# A minibinder against dihydrofolate reductase

The starting design was a 70-residue minibinder that lay against dihydrofolate reductase with a helix on one side and an extended strand on the other.

Target sequence: MTVADSPMDMTPHPPGSEEIVLVAMVSANRVIGDGHDQPWHLREDQQRFRRMTMGHPLLMGRRTWEAIGRPLPGRPAVVLTRDTGWSAEGVTVAHDPVAGLNAARALPGADRIMVIGGGQVYEALLPFATHAEITEVDAESPGETLFPELTGPDWVETGRDDRFAFAFVTYQHTARTRR

Starting binder: GVVFDLTKQEGAAFIKMQPEFAKRLPKIGPVLENKGDTVTVELAEDATPEQIEAARAFIAEVKAYAEANR

Predicted starting complex, target first:
């Protein structure tokens, strides 16, 4: 891309114009699934997740991959793990966040890279994230794994779709999405 | 699969109560869906009769909780 008046960005946002999207279901006390199962099963969230992710690479940790248990059609998978001996059929493996993002960029639909968990992966990708698509559930859940806080003045809520007892909320990192 | 219909107040109670019960019955996996004025809870198609009866008991507790907190 050669738009001369686009600002050069010195943030940790990687090169290119792709969106790096954290996708999570988060309880009122910030608990998320631990990579094996989610605290709630909401049909509207499952349908939204499918629509949102279809055609784009998924970036996830090993436990999340194992919880899904199979390749998702139309959504090529990149798995982040420090285990250099781990592999799975149909999966690209990466061993650090930058390698994971680079692998995802080489896959179809990489104008959006969908980061789908778990907690360590959200934490590791937060410095690169341009958006967060959060299902905020109006209840607490027991658990130890928390979604990282979207702190600082650059993280702003840009959309909210209220449902009964939960909401779909879009957050945007304004510095990383300026062009 | 097997479907239970809830009022909105009962659905809110379901949301609050489900994670606590899921620790004990991890294979129940009921799916909640908003349907206008009601909320439905659908069990997995492979739910066993024991799991269906456990879900029925759980739904009864949800309704009692919602009534007590109306």
């Amino acid at each position: 891309m050669t738009v001369a008046d686009s600002p050069m960005d010195m943030t940790p946002h990687p090169p290119g114009s792709e969106e790096i999207v954290l996708v999570a279901m988060v309880s009122a006390n910030r608990v998320i699934g631990d990579g094996h199962d989610q605290p709630w099963h909401l049909r509207e969230d499952q349908q939204r997740f499918r629509r949102m992710t279809m055609g784009h690479p998924l970036l996830m940790g090993r436990r999340t991959w194992e919880a899904i248990g199979r390749p998702l059609p139309g959504r090529p998978a990149v798995v982040l793990t420090r285990d250099t001996g781990w592999s799975a059929e149909g999966v690209t493996v990466a061993h650090d966040p930058v390698a994971g993002l680079n692998a995802a960029r080489a896959l179809p639909g990489a104008d959006r890279i969908m980061v789908i968990g778990g907690g360590q992966v959200y934490e590791a990708l937060l410095p690169f994230a341009t958006h967060a698509e959060i299902t905020e559930v109006d209840a607490e859940s027991p658990g130890e794994t928390l979604f990282p806080e979207l702190t600082g003045p650059d993280w702003v809520e840009t959309g909210r779709d209220d449902r009964f007892a939960f909401a779909f909320v879009t957050y945007q990192h304004t510095a990383r999405t300026r062009r | 699969g097997v479907v239970f219909d809830l009022t909105k107040q009962e659905g809110a109670a379901f949301i609050k109560m489900q994670p606590e019960f899921a620790k004990r019955l991890p294979k129940i996996g009921p799916v909640l869906e908003n349907k206008g004025d009601t909320v439905t809870v659908e069990l997995a198609e492979d739910a066993t009769p024991e799991q269906i009866e456990a879900a029925r008991a759980f739904i009864a507790e949800v309704k009692a909780y919602a009534e007590a907190n109306r």

Every structure and effect you'll meet here was computed, by comparing predicted interfaces, and none was measured.

On the binder's helix 1, Ile15, Gln18 and Pro19 gathered around target Trp40, and Ile15 made a backbone hydrogen bond to it. Binder Lys8, Ala12 and Val39 rested against target Phe164. On strand 2, binder Leu32 paired its backbone with target His41 and Arg43, and binder Asn34 made a backbone hydrogen bond to target Glu44. Binder Glu33 and Glu42 formed salt bridges with target Arg43.

Each trial mutated the best design so far, which we'll call the parent sequence.

## Helix 1 and the strands

We began with Q18S and N34H, and the predicted outcome, relative to the parent sequence, was a large loss. Serine offered less surface to target Trp40, and histidine put a ring beside target Glu44. The variant could not be placed reliably, and either mutation might have been responsible.

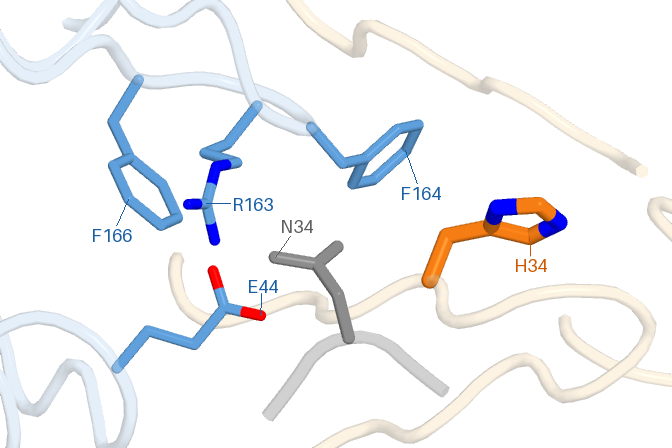
N34H near target Glu44 and Phe164, with the old side chain gray, the new one orange and target residues blue. These views use one predicted model apiece and draw its polar contacts as dashes; the text counts only contacts that most of the models share.

So here's the deal with E33Q and E42K: the variant was predicted to bind worse. Both glutamates had paired with target Arg43. Neither the neutral glutamine nor the positive lysine kept a lasting contact, and the binder sat differently, which suggests that those acids had helped orient it.

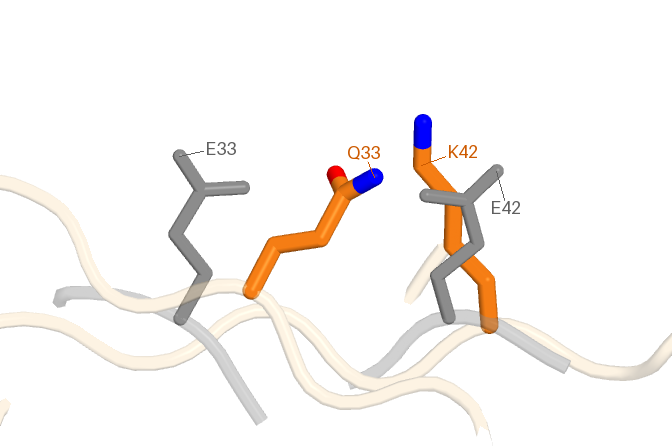
E33Q and E42K, with the old binder overlaid on the new pose and no target residue close enough to draw.

The G11D variant engaged the target far less strongly than its parent did, according to the prediction. Binder Gly11, in helix 1, had only grazed target Phe164. Aspartate added bulk and charge beside that ring, probably with too little room, and no dependable pose emerged.

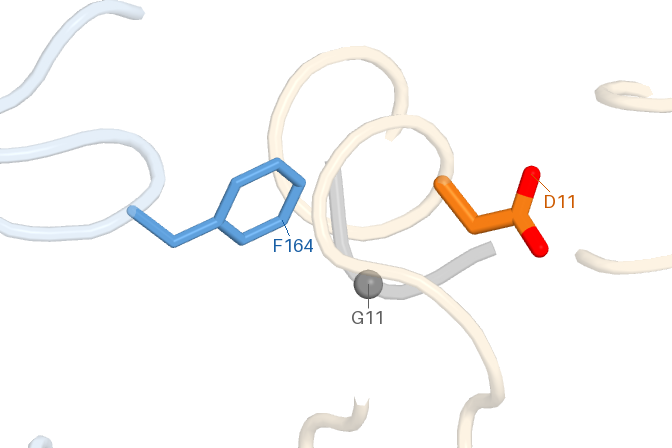
G11D, overlaid on the parent's pose, beside target Phe164.

For K16Y with L32F, the computed outcome was a large loss. Binder Lys16 had brushed target Asp138 and Ala139, while binder Leu32 had touched target Leu42 and paired backbones with its neighbours. Either new ring could have disturbed the fit, but the pose was too uncertain to tell.

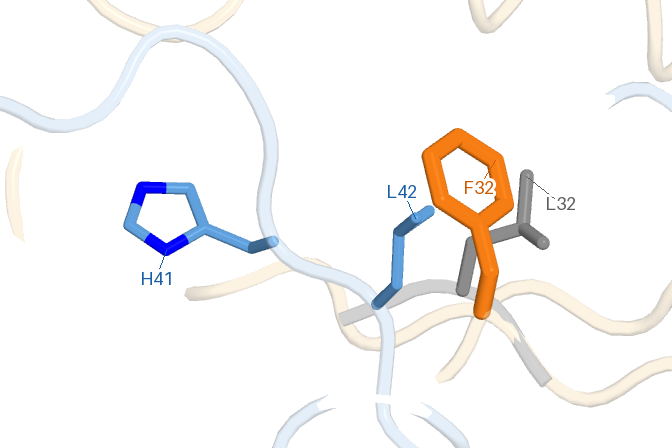
L32F beside target His41 and Leu42.

K16P on its own was also predicted to bind much worse, with no settled placement. Given how lightly the lysine had touched the target, the likelier problem was proline, which lacks a backbone NH and can kink a helix.

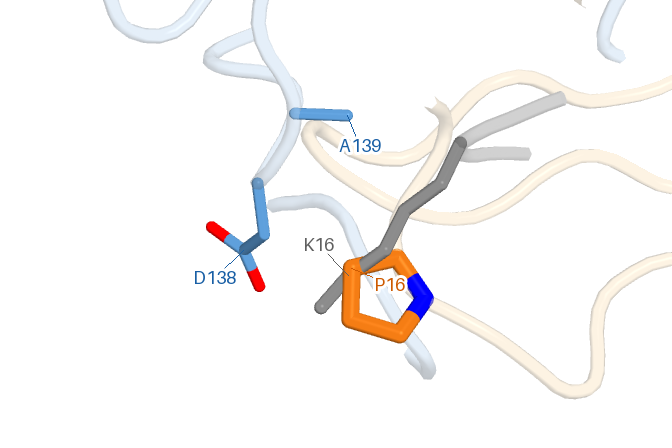
K16P, overlaid on the parent's pose, near target Asp138 and Ala139.

## Around target Arg43 and Trp40

The E33Y variant was modelled as engaging far less strongly than its parent. Tyrosine can lie against an arginine, but it could not replace the glutamate's salt bridge to target Arg43, and the binder's position became uncertain.

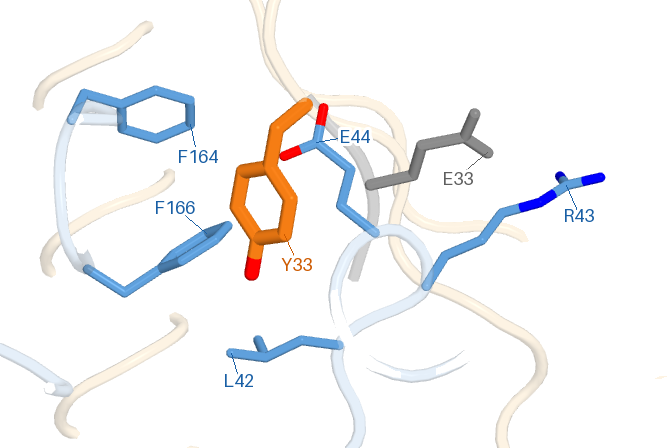
E33Y near target Leu42, Arg43 and Glu44.

Next came E33D with E42P, and the predicted outcome was a large loss. Aspartate kept the charge but shortened the reach toward target Arg43. Proline removed the other acid and may have distorted strand 3. Without a reliable pose, we couldn't separate those effects.

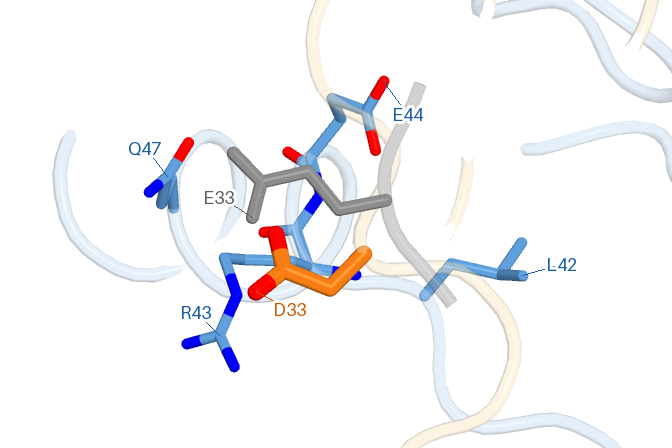
E33D, overlaid on the parent's pose, near target Arg43 and Glu44.

Here's the story with Q18P: it was expected to bind far worse. The glutamine had leaned on target Trp40. Proline removed that side chain and, directly before binder Pro19, probably strained the helix. No convincing arrangement was found.

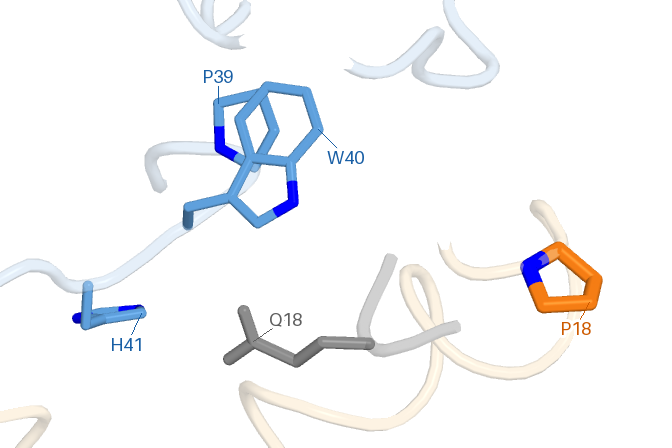
Q18P, overlaid on the parent's pose, beside target Pro39, Trp40 and His41.

With K16F and P19H, the binder's predicted grip was much weaker than the parent's. Phenylalanine replaced the lysine near target Asp138, and histidine replaced a compact proline nestled against target Trp40 and Pro142. Crowding was plausible, though the unresolved pose left that a guess.

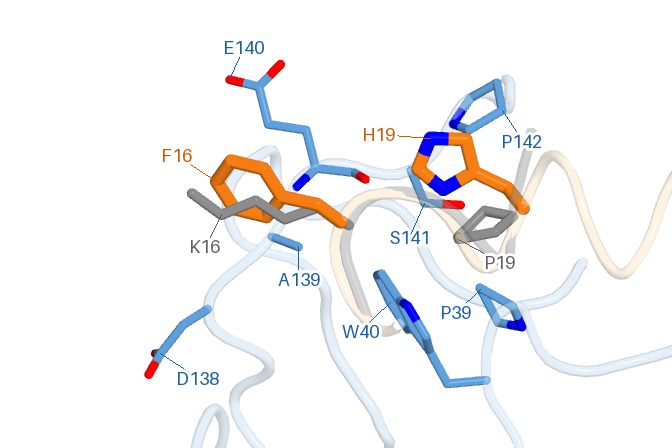
P19H and K16F, overlaid on the parent's pose, near target Trp40, Asp138 and Pro142.

For E33R, the computed result was a large loss. A positive side chain now stood where an acid had paired with target Arg43. The lost bridge, perhaps compounded by repulsion, could explain why the binder found no clear seat.

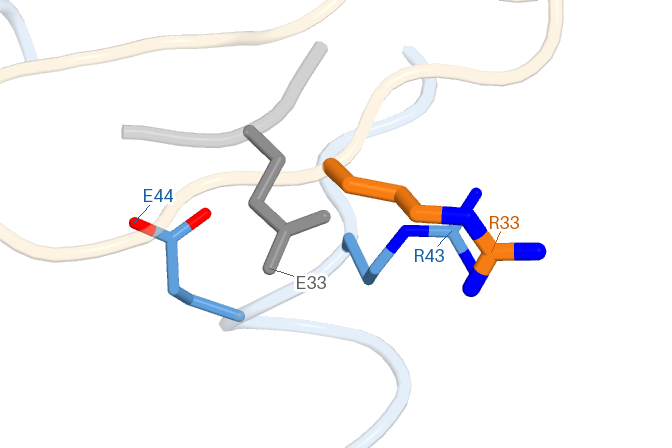
E33R, overlaid on the parent's pose, beside target Arg43 and Glu44.

And P19K with E42L? That variant was predicted to bind far worse, again without a trustworthy pose. Lysine brought a flexible, charged chain to the target's Trp40 and Pro142 rings, while leucine removed an acid from target Arg43. Both sides of the interface had changed, so neither could take the blame alone.

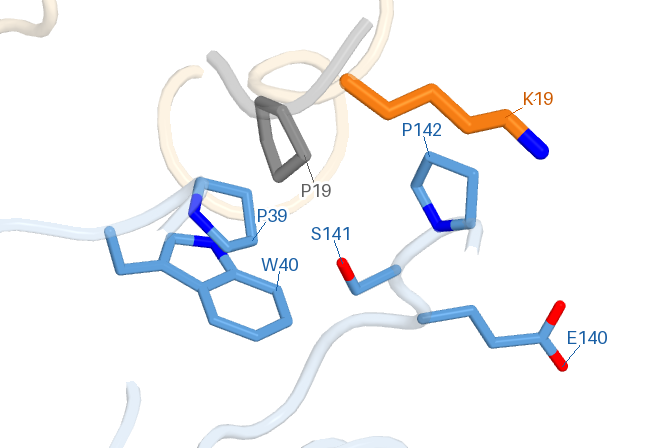
P19K near target Trp40 and Pro142.

## Strand 2, helix 2 and the loop

The N34S variant engaged the target far more strongly than its parent did, in the prediction. Serine kept the backbone hydrogen bond to target Glu44, added another hydrogen bond to that residue, and touched target Phe164. A small hydroxyl side chain apparently suited this spot better than an amide did.

Elsewhere, binder Gln18 gained a hydrogen bond to the backbone of target Pro39, while binder Leu32 lost its contact with target Leu42. This variant became the parent sequence.

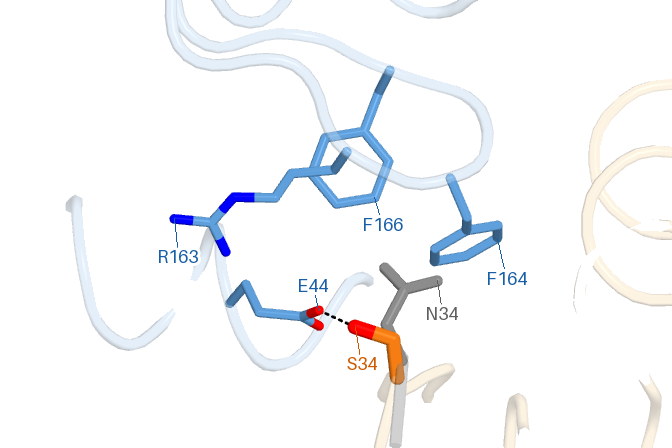
N34S beside target Glu44 and Phe164.

For Q51E with A60E, the predicted outcome was a wash. Both positions lay on helix 2, and neither held a contact with the target before or after. The added charge was probably too remote to matter, and the parent sequence stayed as it was.

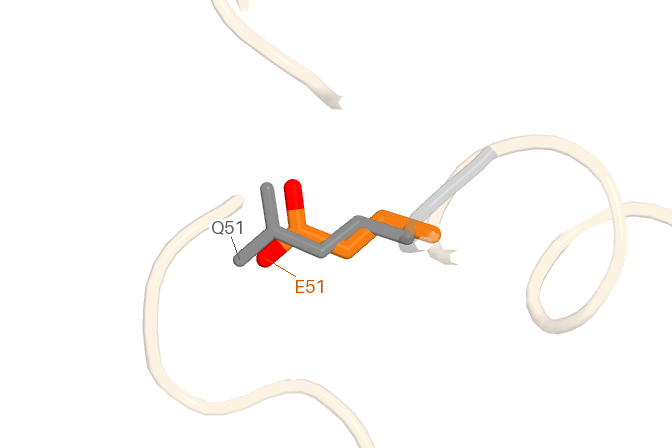
Q51E, with no target residue close enough to draw.

So here's the deal with L25W and G29Q: the variant was predicted to bind better. In the binder's loop, Gly29 had hardly reached target His41, whereas glutamine lay against it. Position 25 made no consistent contact as leucine or tryptophan. The new His41 contact was the visible explanation, but tryptophan might have helped by shaping the loop. Both mutations were carried forward.

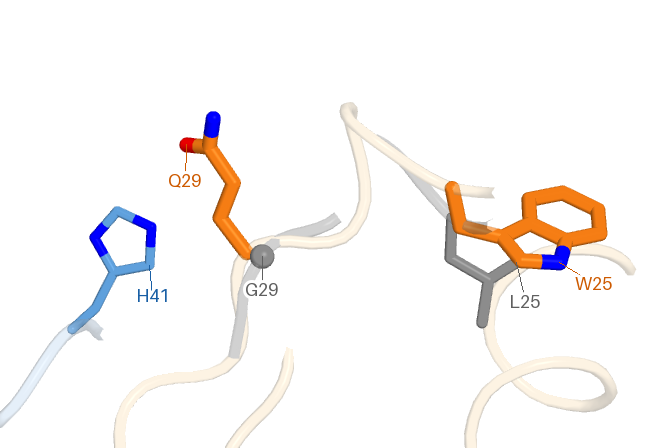
G29Q and L25W, with target His41.

## Target His41, Arg43 and Phe164

The variant with Q29H and E33R was computed to engage less strongly than this new parent. Histidine still met target His41, and arginine still lay along target Arg43, but the salt bridges from binder positions 33 and 42 both disappeared.

Binder Lys16, Gln18 and Leu32 picked up contacts with target Ala139, Pro39 and Leu42, respectively, without making up the difference. The earlier E33R result pointed toward the charge reversal, although Q29H was never tested alone.

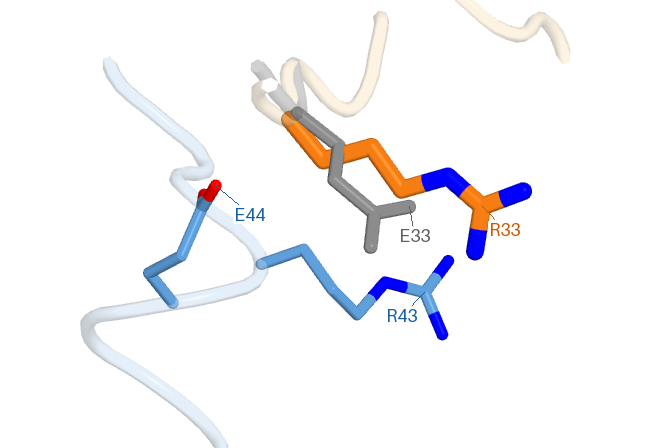
E33R beside target Arg43 and Glu44.

For I15V with E33Y, the predicted outcome was about even. Valine kept the backbone hydrogen bond to target Trp40 and the contacts with target Trp40 and Ala165, but fell short of target Phe164, which isoleucine reached in this parent. Tyrosine lay against target Arg43 without a salt bridge. Binder Lys16 and Leu32 gained contacts with target Ala139 and Leu42.

Remember that E33Y alone had been a large predicted loss in the starting design. Perhaps the improved interface depended less on that bridge, or perhaps valine compensated. Neither mutation was kept.

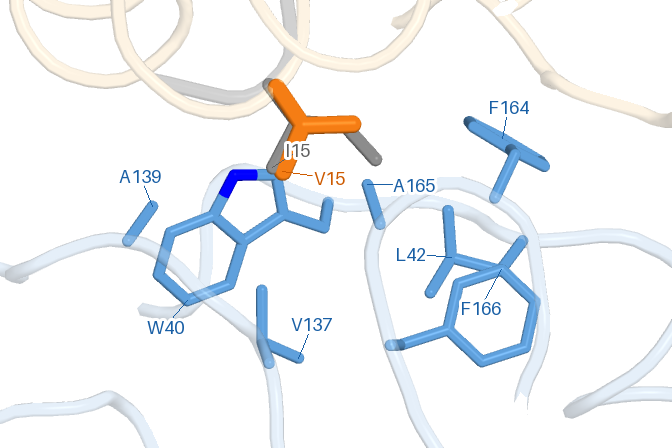
I15V among target Trp40, Phe164 and Ala165.

As for G11L, it was predicted to bind far worse. Where glycine had skimmed target Phe164, leucine only grazed target Ala165, and the binder shifted. Binder Ile15 lost its backbone hydrogen bond to target Trp40 and its contacts with target Phe164 and Ala165.

In exchange, binder Lys8 formed a salt bridge with target Asp138, and binder Phe14 met target Trp40, but that wasn't enough. Since both charged aspartate and nonpolar leucine had fared badly at position 11, size was the likely problem.

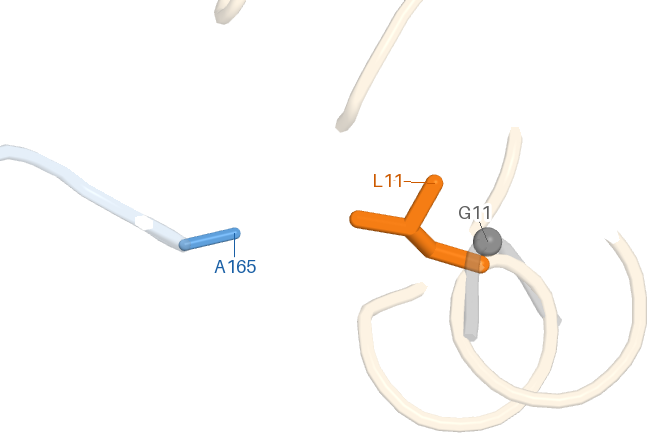
G11L near target Ala165, with the old binder overlaid on the new pose.

## What the target wants

The best design carried L25W, G29Q and N34S. It was predicted to bind far better than the starting design, and its interface was modelled with confidence.

Final binder: GVVFDLTKQEGAAFIKMQPEFAKRWPKIQPVLESKGDTVTVELAEDATPEQIEAARAFIAEVKAYAEANR

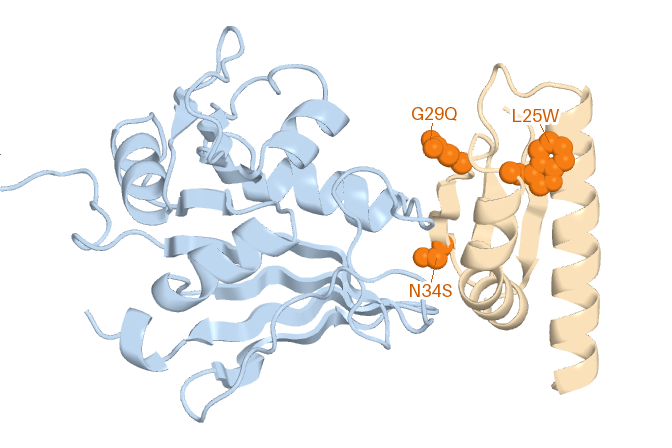
The final complex, with the target pale blue, the binder pale orange and the side chains that differ from the start as orange spheres.

So what did the predictions favor? On helix 1, they favored glycine at position 11, apparently letting a branched nonpolar residue at 15 reach target Trp40, Phe164 and Ala165. Binder Gln18 and Pro19 covered target Pro39 and Trp40, with the proline also meeting target Pro142.

Along strand 2, they favored backbone pairing from binder Leu32 to target His41 and Arg43, and a small hydrogen-bonding serine at 34 beside target Glu44. Glutamates at binder positions 33 and 42 suited target Arg43, though tyrosine at 33 was tolerated in one combination. Glutamine at 29, against target His41, was favored together with tryptophan at 25.

The changes to avoid, by these predictions, were added bulk at binder position 11, new prolines at 16 or 18, and positive charge facing target Arg43.